A surface that mixes acidic side chains with nonpolar and aromatic ones poses a double problem: a binder must cover the hydrophobic groups while compensating the carboxylates for the water they lose. The site considered here, on a DUF2442 domain-containing protein, is such a surface, and the binder is a nanobody. All structures and effects on binding are computed rather than measured.

Target sequence: MRTAVVYRTEAQKLKDEFEKANYNDAKDPQFEMCVFSDGKVAQRWLVGSGSCVWWDDIEDLYTVHIYAHPDYGTRVEWSDGKVEQL

Starting nanobody: AVQLQASGGGFVQPGGSLRLSCAASGFTSSIRGSGWFRQAPGKEREFVSYIKGKSGSTYYEDSVKGRFTISRDNSKNTVYLQMNSLRAEDTATYYCAANAQRSDDRVRRIYWGQGTQVTVSS

Structure prediction before any mutation:
Amino acid sequence: MRTAVVYRTEAQKLKDEFEKANYNDAKDPQFEMCVFSDGKVAQRWLVGSGSCVWWDDIEDLYTVHIYAHPDYGTRVEWSDGKVEQL
Amino acid sequence: AVQLQASGGGFVQPGGSLRLSCAASGFTSSIRGSGWFRQAPGKEREFVSYIKGKSGSTYYEDSVKGRFTISRDNSKNTVYLQMNSLRAEDTATYYCAANAQRSDDRVRRIYWGQGTQVTVSS
């Protein structure tokens, strides 16, 4: 089992006044995730309603929330010390 | 050349329904997953729904869950979004997207279609 915290370091530069309430500042995490041994993922949002999402595959999460937003400067900080800057 | 063609948008009254289609062509490998995003004027593009290519698992943004249904027809290489109980806040340009993996295993690519306008107004 691995965990990560995800930041959107450039998203503040892209947001207008109406969207600021739905995104944390660049210094604050957007969501956390736990990747289980079978590859399933539990995602917990730290913005908005704070919803929790279950994913069958981390690649689906990356597609929807990272690859679809290349301008966000997404940073994934893993519990083992690995950092991805996407 | 990879292309995604979105269609099915239009004007509808609150409570109405629309069905969007996204036909994919030009991919050299299986699509890992396909989905819909939307963008209202002055807002960022936001996630709506996604369907995984292999398992058929589906995902929905909270505000559309129970009202929208994503599905696919692999024989036509087409993904659909059935939108029911439409509300004014669903007004947006809807974009389909596909995640296709090419020979470069380390780079995931999102291919985007042109948008189709959905307007929900009384």

Numbering is sequential along each chain and follows no antibody scheme. Substitutions always belong to the binder, and their contact partners to the target. Each candidate is built on and compared with the baseline, the best design so far. At the outset, CDR2 faces target W55, D56, D57 and D60, CDR3 meets helical target residues E59, T63 and Y67, and the framework covers target V64 and A68.

The first candidate, R32K/Y50F, alters a CDR1 arginine that pairs with target D57 and touches E59, and a CDR2 tyrosine resting on D60 and V64. Introducing it leaves predicted affinity about the same, and the baseline stands. The nanobody docks differently, however, with K32 paired to target E84 and F50 against Y67, so these conservative exchanges need not be equivalent.

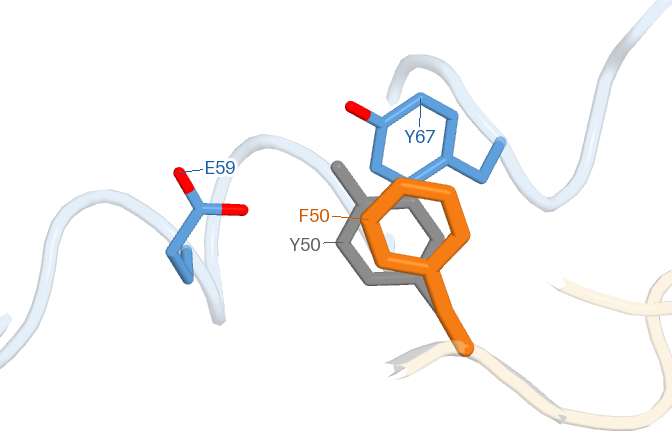
Y50F is overlaid near target E59 and Y67, with the old side chain gray, the new one orange and target residues blue. Throughout, dashed lines are the polar contacts of just the one model drawn; some don't hold up in repeat predictions, and the text doesn't count them.

R32Y/Y50R/K52M changes the same positions and the CDR2 lysine that bridges to target D57 and D60. Incorporating it is expected to reduce affinity. No reliable binding arrangement emerges, plausibly because both cationic partners of D57 are gone.

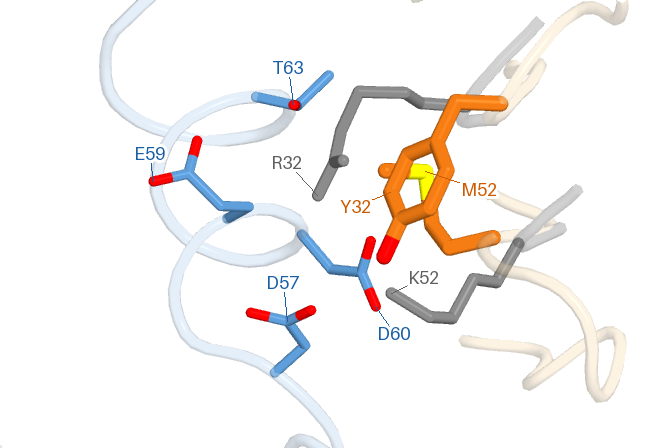
R32Y and K52M are overlaid near target D57, E59, D60 and T63.

S55N/I110L replaces a CDR2 serine that only grazes target D56 and a CDR3 isoleucine lying on T63 and Y67. The change greatly helps predicted binding and is carried forward. N55 hydrogen-bonds to D56, and L110 extends its packing to A68. Elsewhere, binder Y59 gains contacts with D60, while binder E44 loses its packing against L14 and its hydrogen bond to E19. The amide's reach and leucine's different branching may both improve the fit, but their contributions cannot be separated.

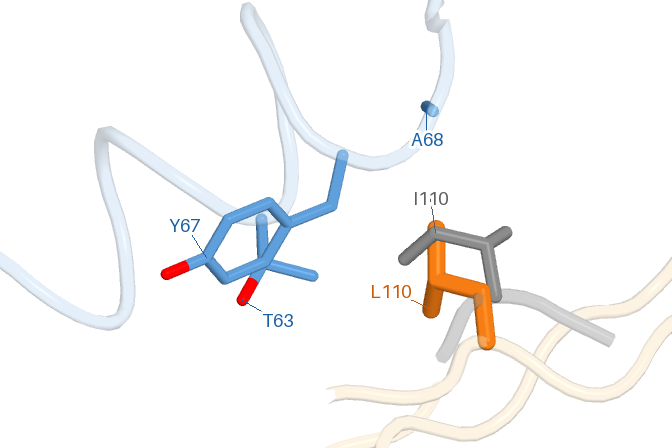
I110L is shown with target T63, Y67 and A68.

N55D/N99P alters the new partner of target D56 and a CDR3 asparagine that hydrogen-bonds to E59 and T63. The modelled complex binds far less tightly than the baseline. In an altered pose, D55 lies near the like-charged D56 and P99 merely rests against E59. Repulsion and the loss of hydrogen-bond donors are likely causes.

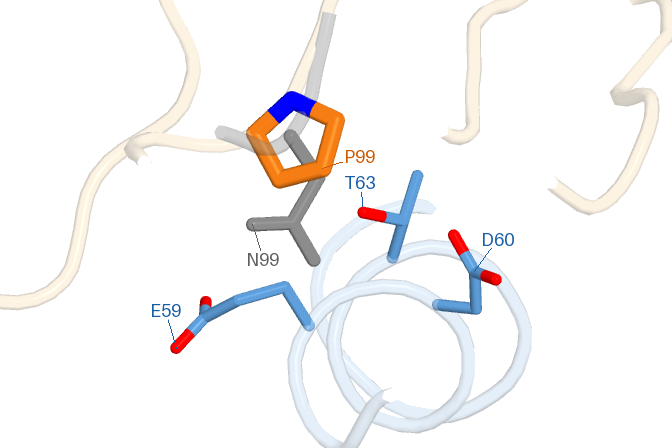
N99P is overlaid near target E59, D60 and T63.

Y50V/Y59N/N99R replaces that CDR3 asparagine and two CDR2 tyrosines. Y50 now covers target T63 and V64, while Y59 lies against W55 and D60 and hydrogen-bonds to D60 and the D56 backbone. The computed verdict is strongly detrimental. No pose is well defined, perhaps because the smaller residues cannot fill the space of the rings.

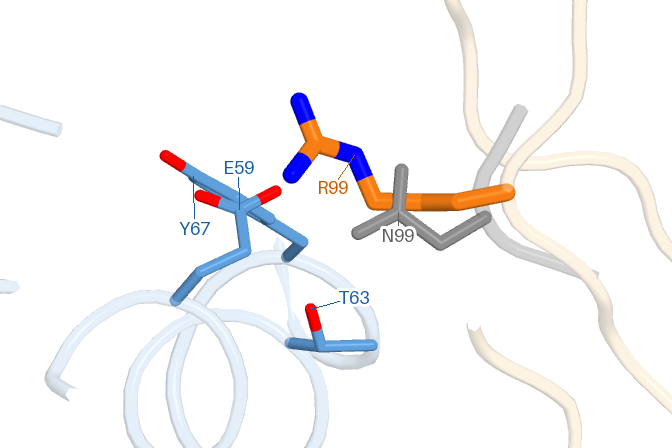
N99R is overlaid near target E59, T63 and Y67.

N55R/Y59R/L110M changes the partners of target D56, of W55 and D60, and of T63, Y67 and A68. The variant's predicted affinity falls sharply, and its placement is uncertain. Added positive charge apparently cannot replace specific contacts, even on an acidic surface.

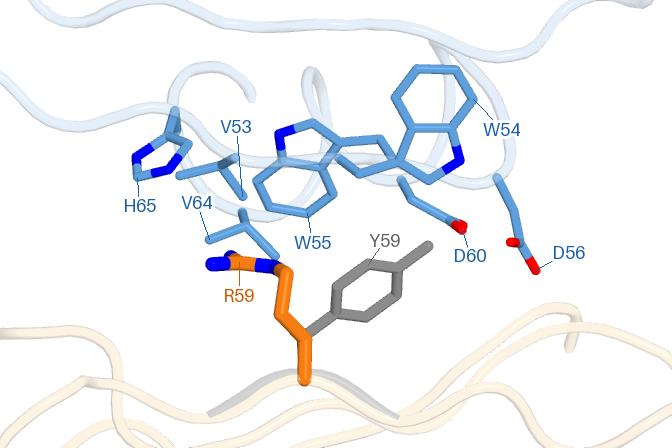
Y59R is overlaid near target W55, D56, D60 and their neighbours.

Y59K/N99Y exchanges the ring on target W55 for lysine and the amide at E59 and T63 for a ring. Introducing the pair greatly lowers predicted affinity. No convincing complex forms; lysine lacks a flat packing face, and tyrosine may be too bulky at position 99.

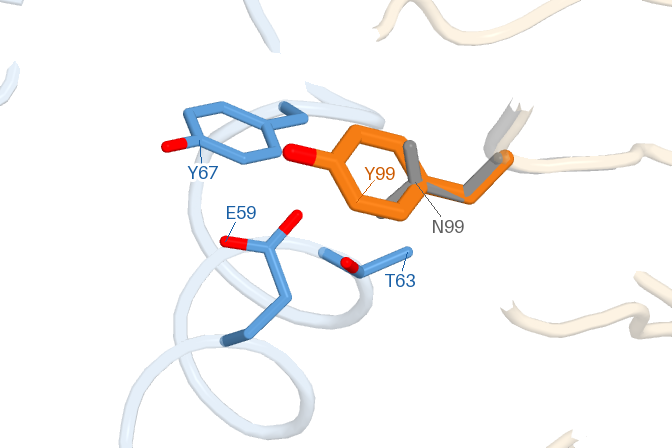
N99Y is overlaid near target E59, T63 and Y67.

K54S/Q101S/V107I alters one CDR2 and two CDR3 residues, none in lasting contact with the target. Incorporating it is expected to boost affinity, and it becomes the baseline. The new residues make no lasting contact either, and binder Y59 loses its hold on D60, so the contacts do not explain the gain.

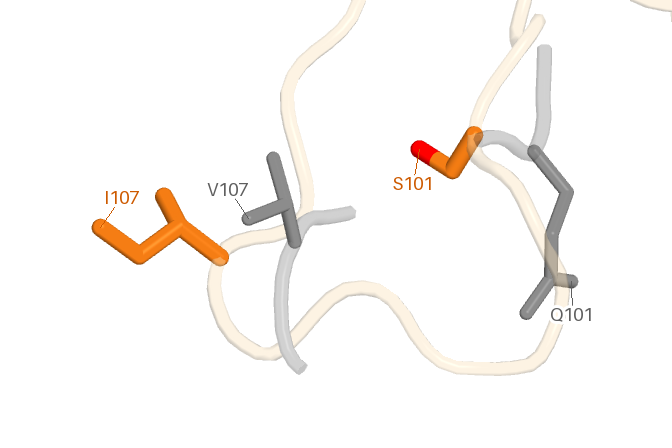
V107I and Q101S are shown, with no target residue near enough to draw.

R32Y/Y59L removes an arginine now resting on target E59 and the tyrosine engaging W55 and the D56 backbone. The change badly hurts modelled binding, leaving no dependable pose. Leucine is hydrophobic but has neither ring nor hydroxyl, which may account for part of the loss.

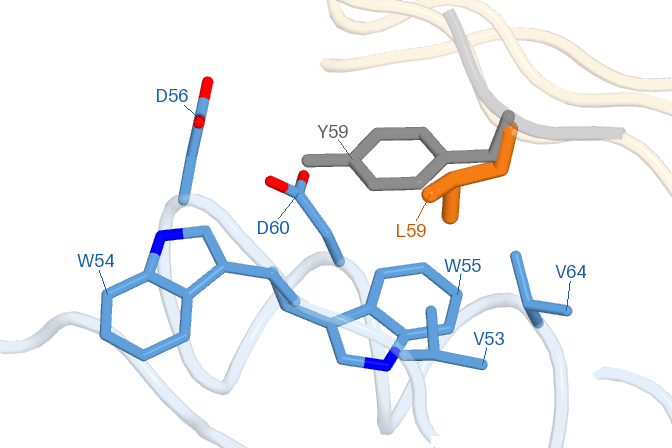
Y59L is overlaid near target W55, D56, D60 and their neighbours.

N99D/R106I alters the amide bonded to target E59 and T63 and a CDR3 arginine without a regular partner. The complex is predicted to bind far less tightly. The nanobody shifts, with D99 hydrogen-bonded to Y67 but close to E59, and I106 brushing R2 and E84. Aspartate keeps asparagine's shape, so an acid in place of a donor is the likelier culprit.

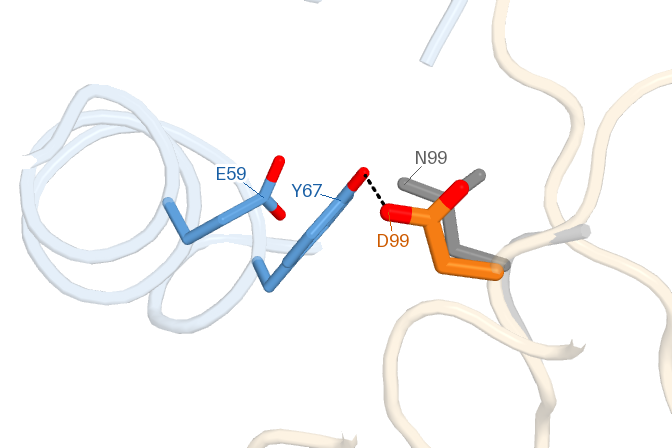
N99D is overlaid near target E59 and Y67.

N99M/L110V replaces the same amide and the leucine spanning target T63, Y67 and A68. Computationally, it proves highly detrimental. M99 touches T63 without hydrogen bonding, and V110 reaches only Y67 and A68. Binder Y59 regains D60, while binder K52 stops packing against D56. Lost polar bonds and thinner coverage of the helix could both contribute.

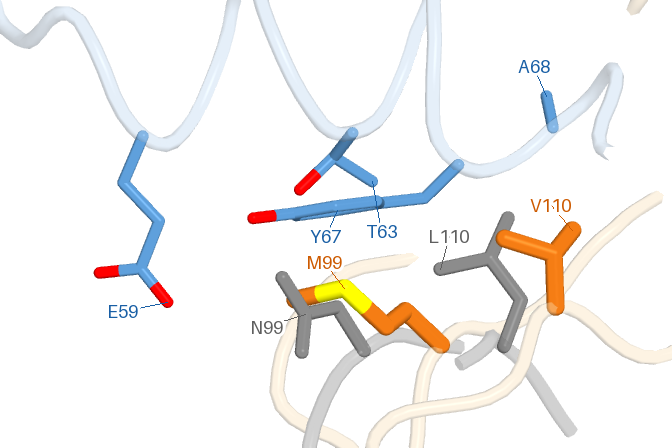
N99M and L110V are shown with target E59, T63, Y67 and A68.

R32K/S34M changes two CDR1 residues, the arginine against target E59 and a serine with no stable contact. Predicted affinity increases, and both substitutions are kept. K32 adds a salt bridge to E59, whereas M34 has no regular partner. Binder Y59 recovers its contacts with D60 as Y50 leaves that residue. The salt bridge may help, as may an indirect effect of methionine.

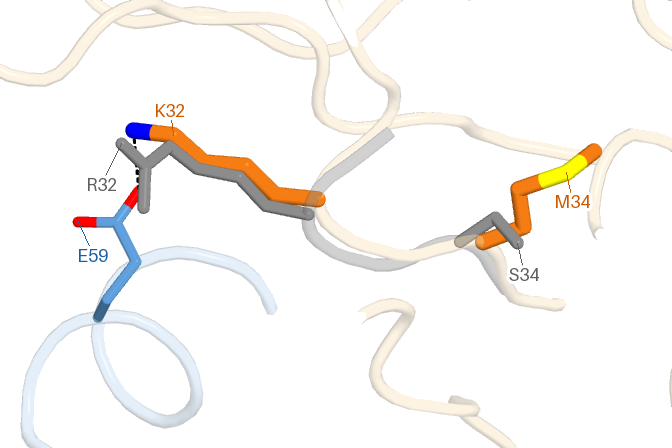
R32K and S34M are shown with target E59.

Y59V/N99E replaces the tyrosine serving target W55, D56 and D60 and the asparagine serving E59 and T63. Introducing it steeply lowers modelled affinity, and no pose is trustworthy. Valine probably leaves a gap, while glutamate would bring another acid toward E59.

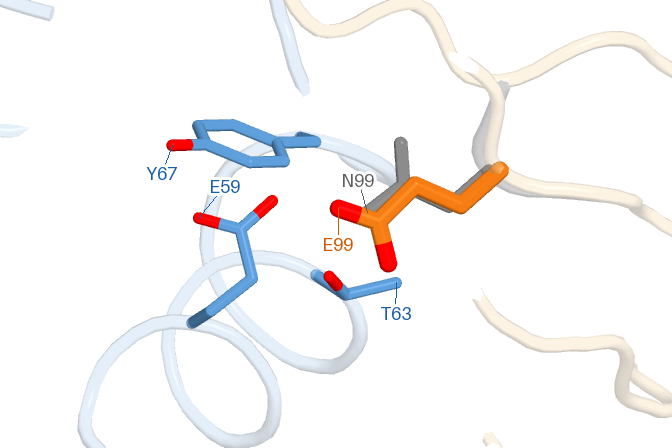
N99E is overlaid near target E59, T63 and Y67.

Y50W/N99L enlarges the ring on target T63 and V64 and makes the partner of E59 and T63 nonpolar. Incorporating it is expected to reduce affinity greatly. In a different pose, W50 touches V64 and L99 lies against A68, consistent with the loss of a polar anchor, although the larger ring may also interfere.

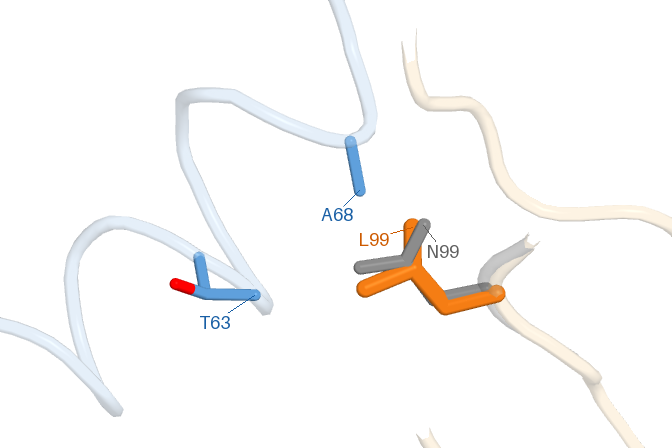
N99L is overlaid near target T63 and A68.

Y50N/R108K/R109L changes that same ring and two CDR3 arginines. R108 forms a salt bridge with target E59 and both packs against and hydrogen-bonds to Y67, which R109 only skims. The change severely hurts predicted binding, and the docking is unresolved. Lysine keeps the charge but may not serve both partners, and the missing ring could matter as much.

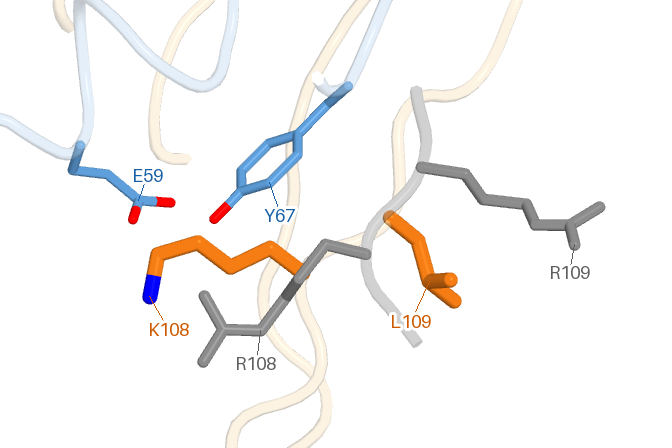
R108K and R109L are overlaid near target E59 and Y67.

Y50T/Y59F shrinks the residue covering target T63 and V64 and strips the hydroxyl from the tyrosine bonded to D56 and D60. The computed complex is far weaker than the baseline and has no settled geometry. Phenylalanine cannot make those side-chain hydrogen bonds, and threonine probably packs less extensively.

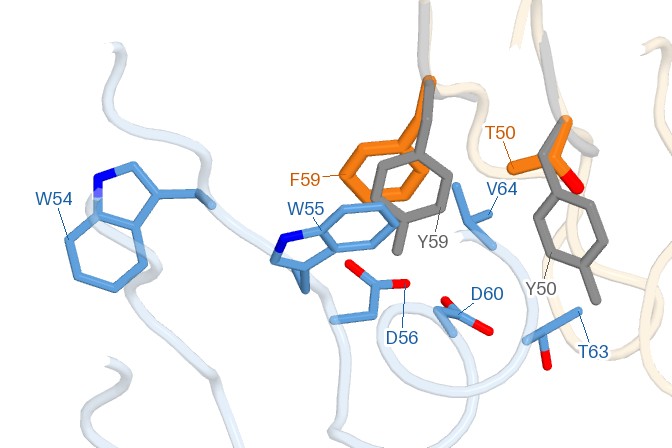
Y59F and Y50T are overlaid near target W55, D56, D60, T63 and V64.

Y50R/Y59F removes the same hydroxyl but puts arginine at the position over target T63 and V64. The predicted verdict is strongly detrimental, again without a credible pose. A cation at position 50 evidently offers no rescue, though neither candidate isolates Y59F.

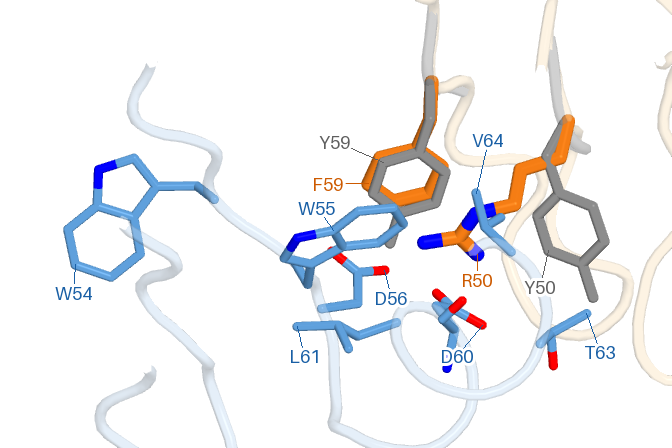
Y59F and Y50R are overlaid near target W55, D56, D60, T63 and V64.

K32R/R106S restores arginine in place of the lysine paired with target E59 and removes a CDR3 arginine that lacks a steady partner. Predicted affinity is roughly maintained, and the baseline stays. R32 also bridges to E59 and S106 remains unengaged, suggesting that either cation serves at position 32.

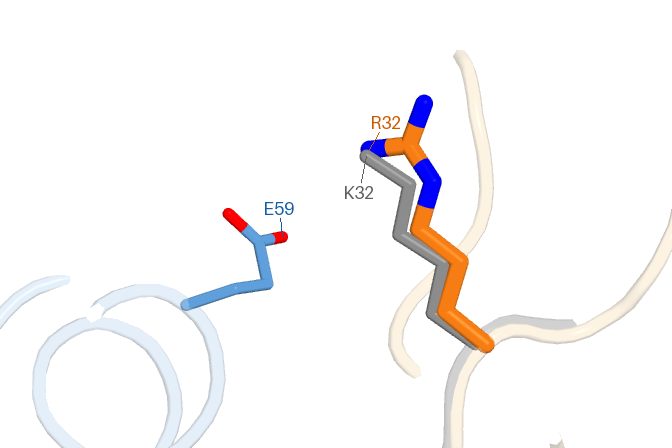
K32R is shown with target E59.

T58A/R108F/R109K alters an unengaged CDR2 threonine, the arginine holding target E59 and Y67, and its neighbour at the edge of Y67. Introducing it greatly lowers predicted affinity. None of the new residues keeps a stable contact. Binder F47 gains target H65, but N99 loses its bond to E59 and L110 its packing on Y67, which suggests that R108 helps seat CDR3 on the helix.

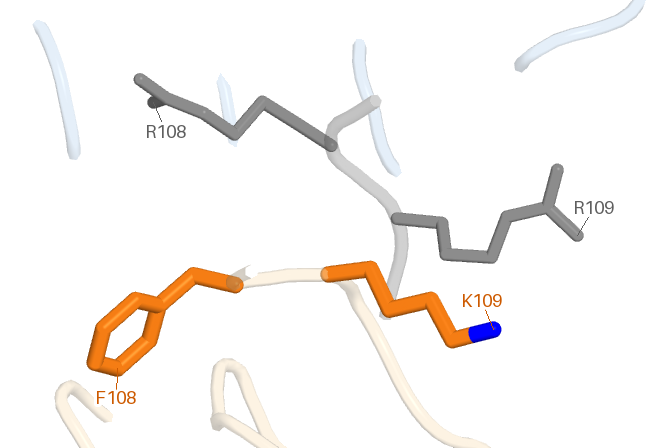
R108F and R109K are overlaid, with no target residue near enough to draw.

The best design overall is R32K/S34M/K54S/S55N/Q101S/V107I/I110L. It is predicted to bind far better than the starting nanobody, through a confidently modelled interface.

Final sequence: AVQLQASGGGFVQPGGSLRLSCAASGFTSSIKGMGWFRQAPGKEREFVSYIKGSNGSTYYEDSVKGRFTISRDNSKNTVYLQMNSLRAEDTATYYCAANASRSDDRIRRLYWGQGTQVTVSS

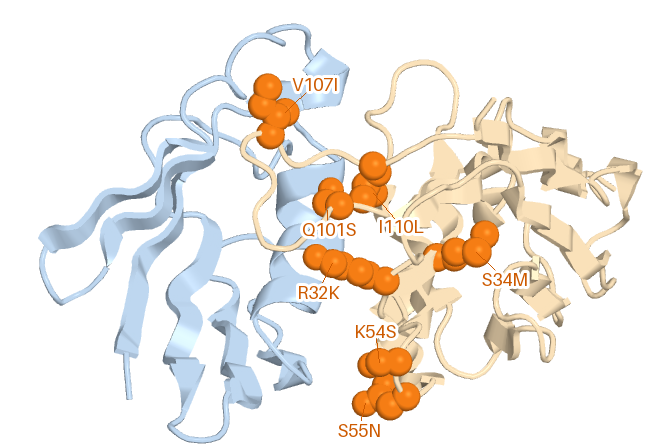
The final complex shows the target in pale blue, the binder in pale orange and side chains that differ from the start as orange spheres.

Against the target's acids, the predictions favor precisely placed donors and cations: binder K52 at D57 and D60, N55 and S57 at D56, and lysine or arginine at position 32 beside E59. They also favor asparagine at 99, linking target E59 and T63, and arginine at 108, linking E59 and Y67. For packing, they favor tyrosine at 50 over T63 and V64, tyrosine at 59 against W55 with hydrogen bonds to D56 and D60, and leucine at 110 across T63, Y67 and A68. The unvaried framework completes the interface, with F37 and W112 on target A68, F47 on V64, and E44 among L14, N22, N24 and Y72.

The predictions disfavor acids facing target D56 or E59, and cations installed at the expense of the tyrosines. Every candidate that replaces binder Y59, N99 or R108 fares far worse in the models, although always alongside other substitutions, so these are the residues to preserve first.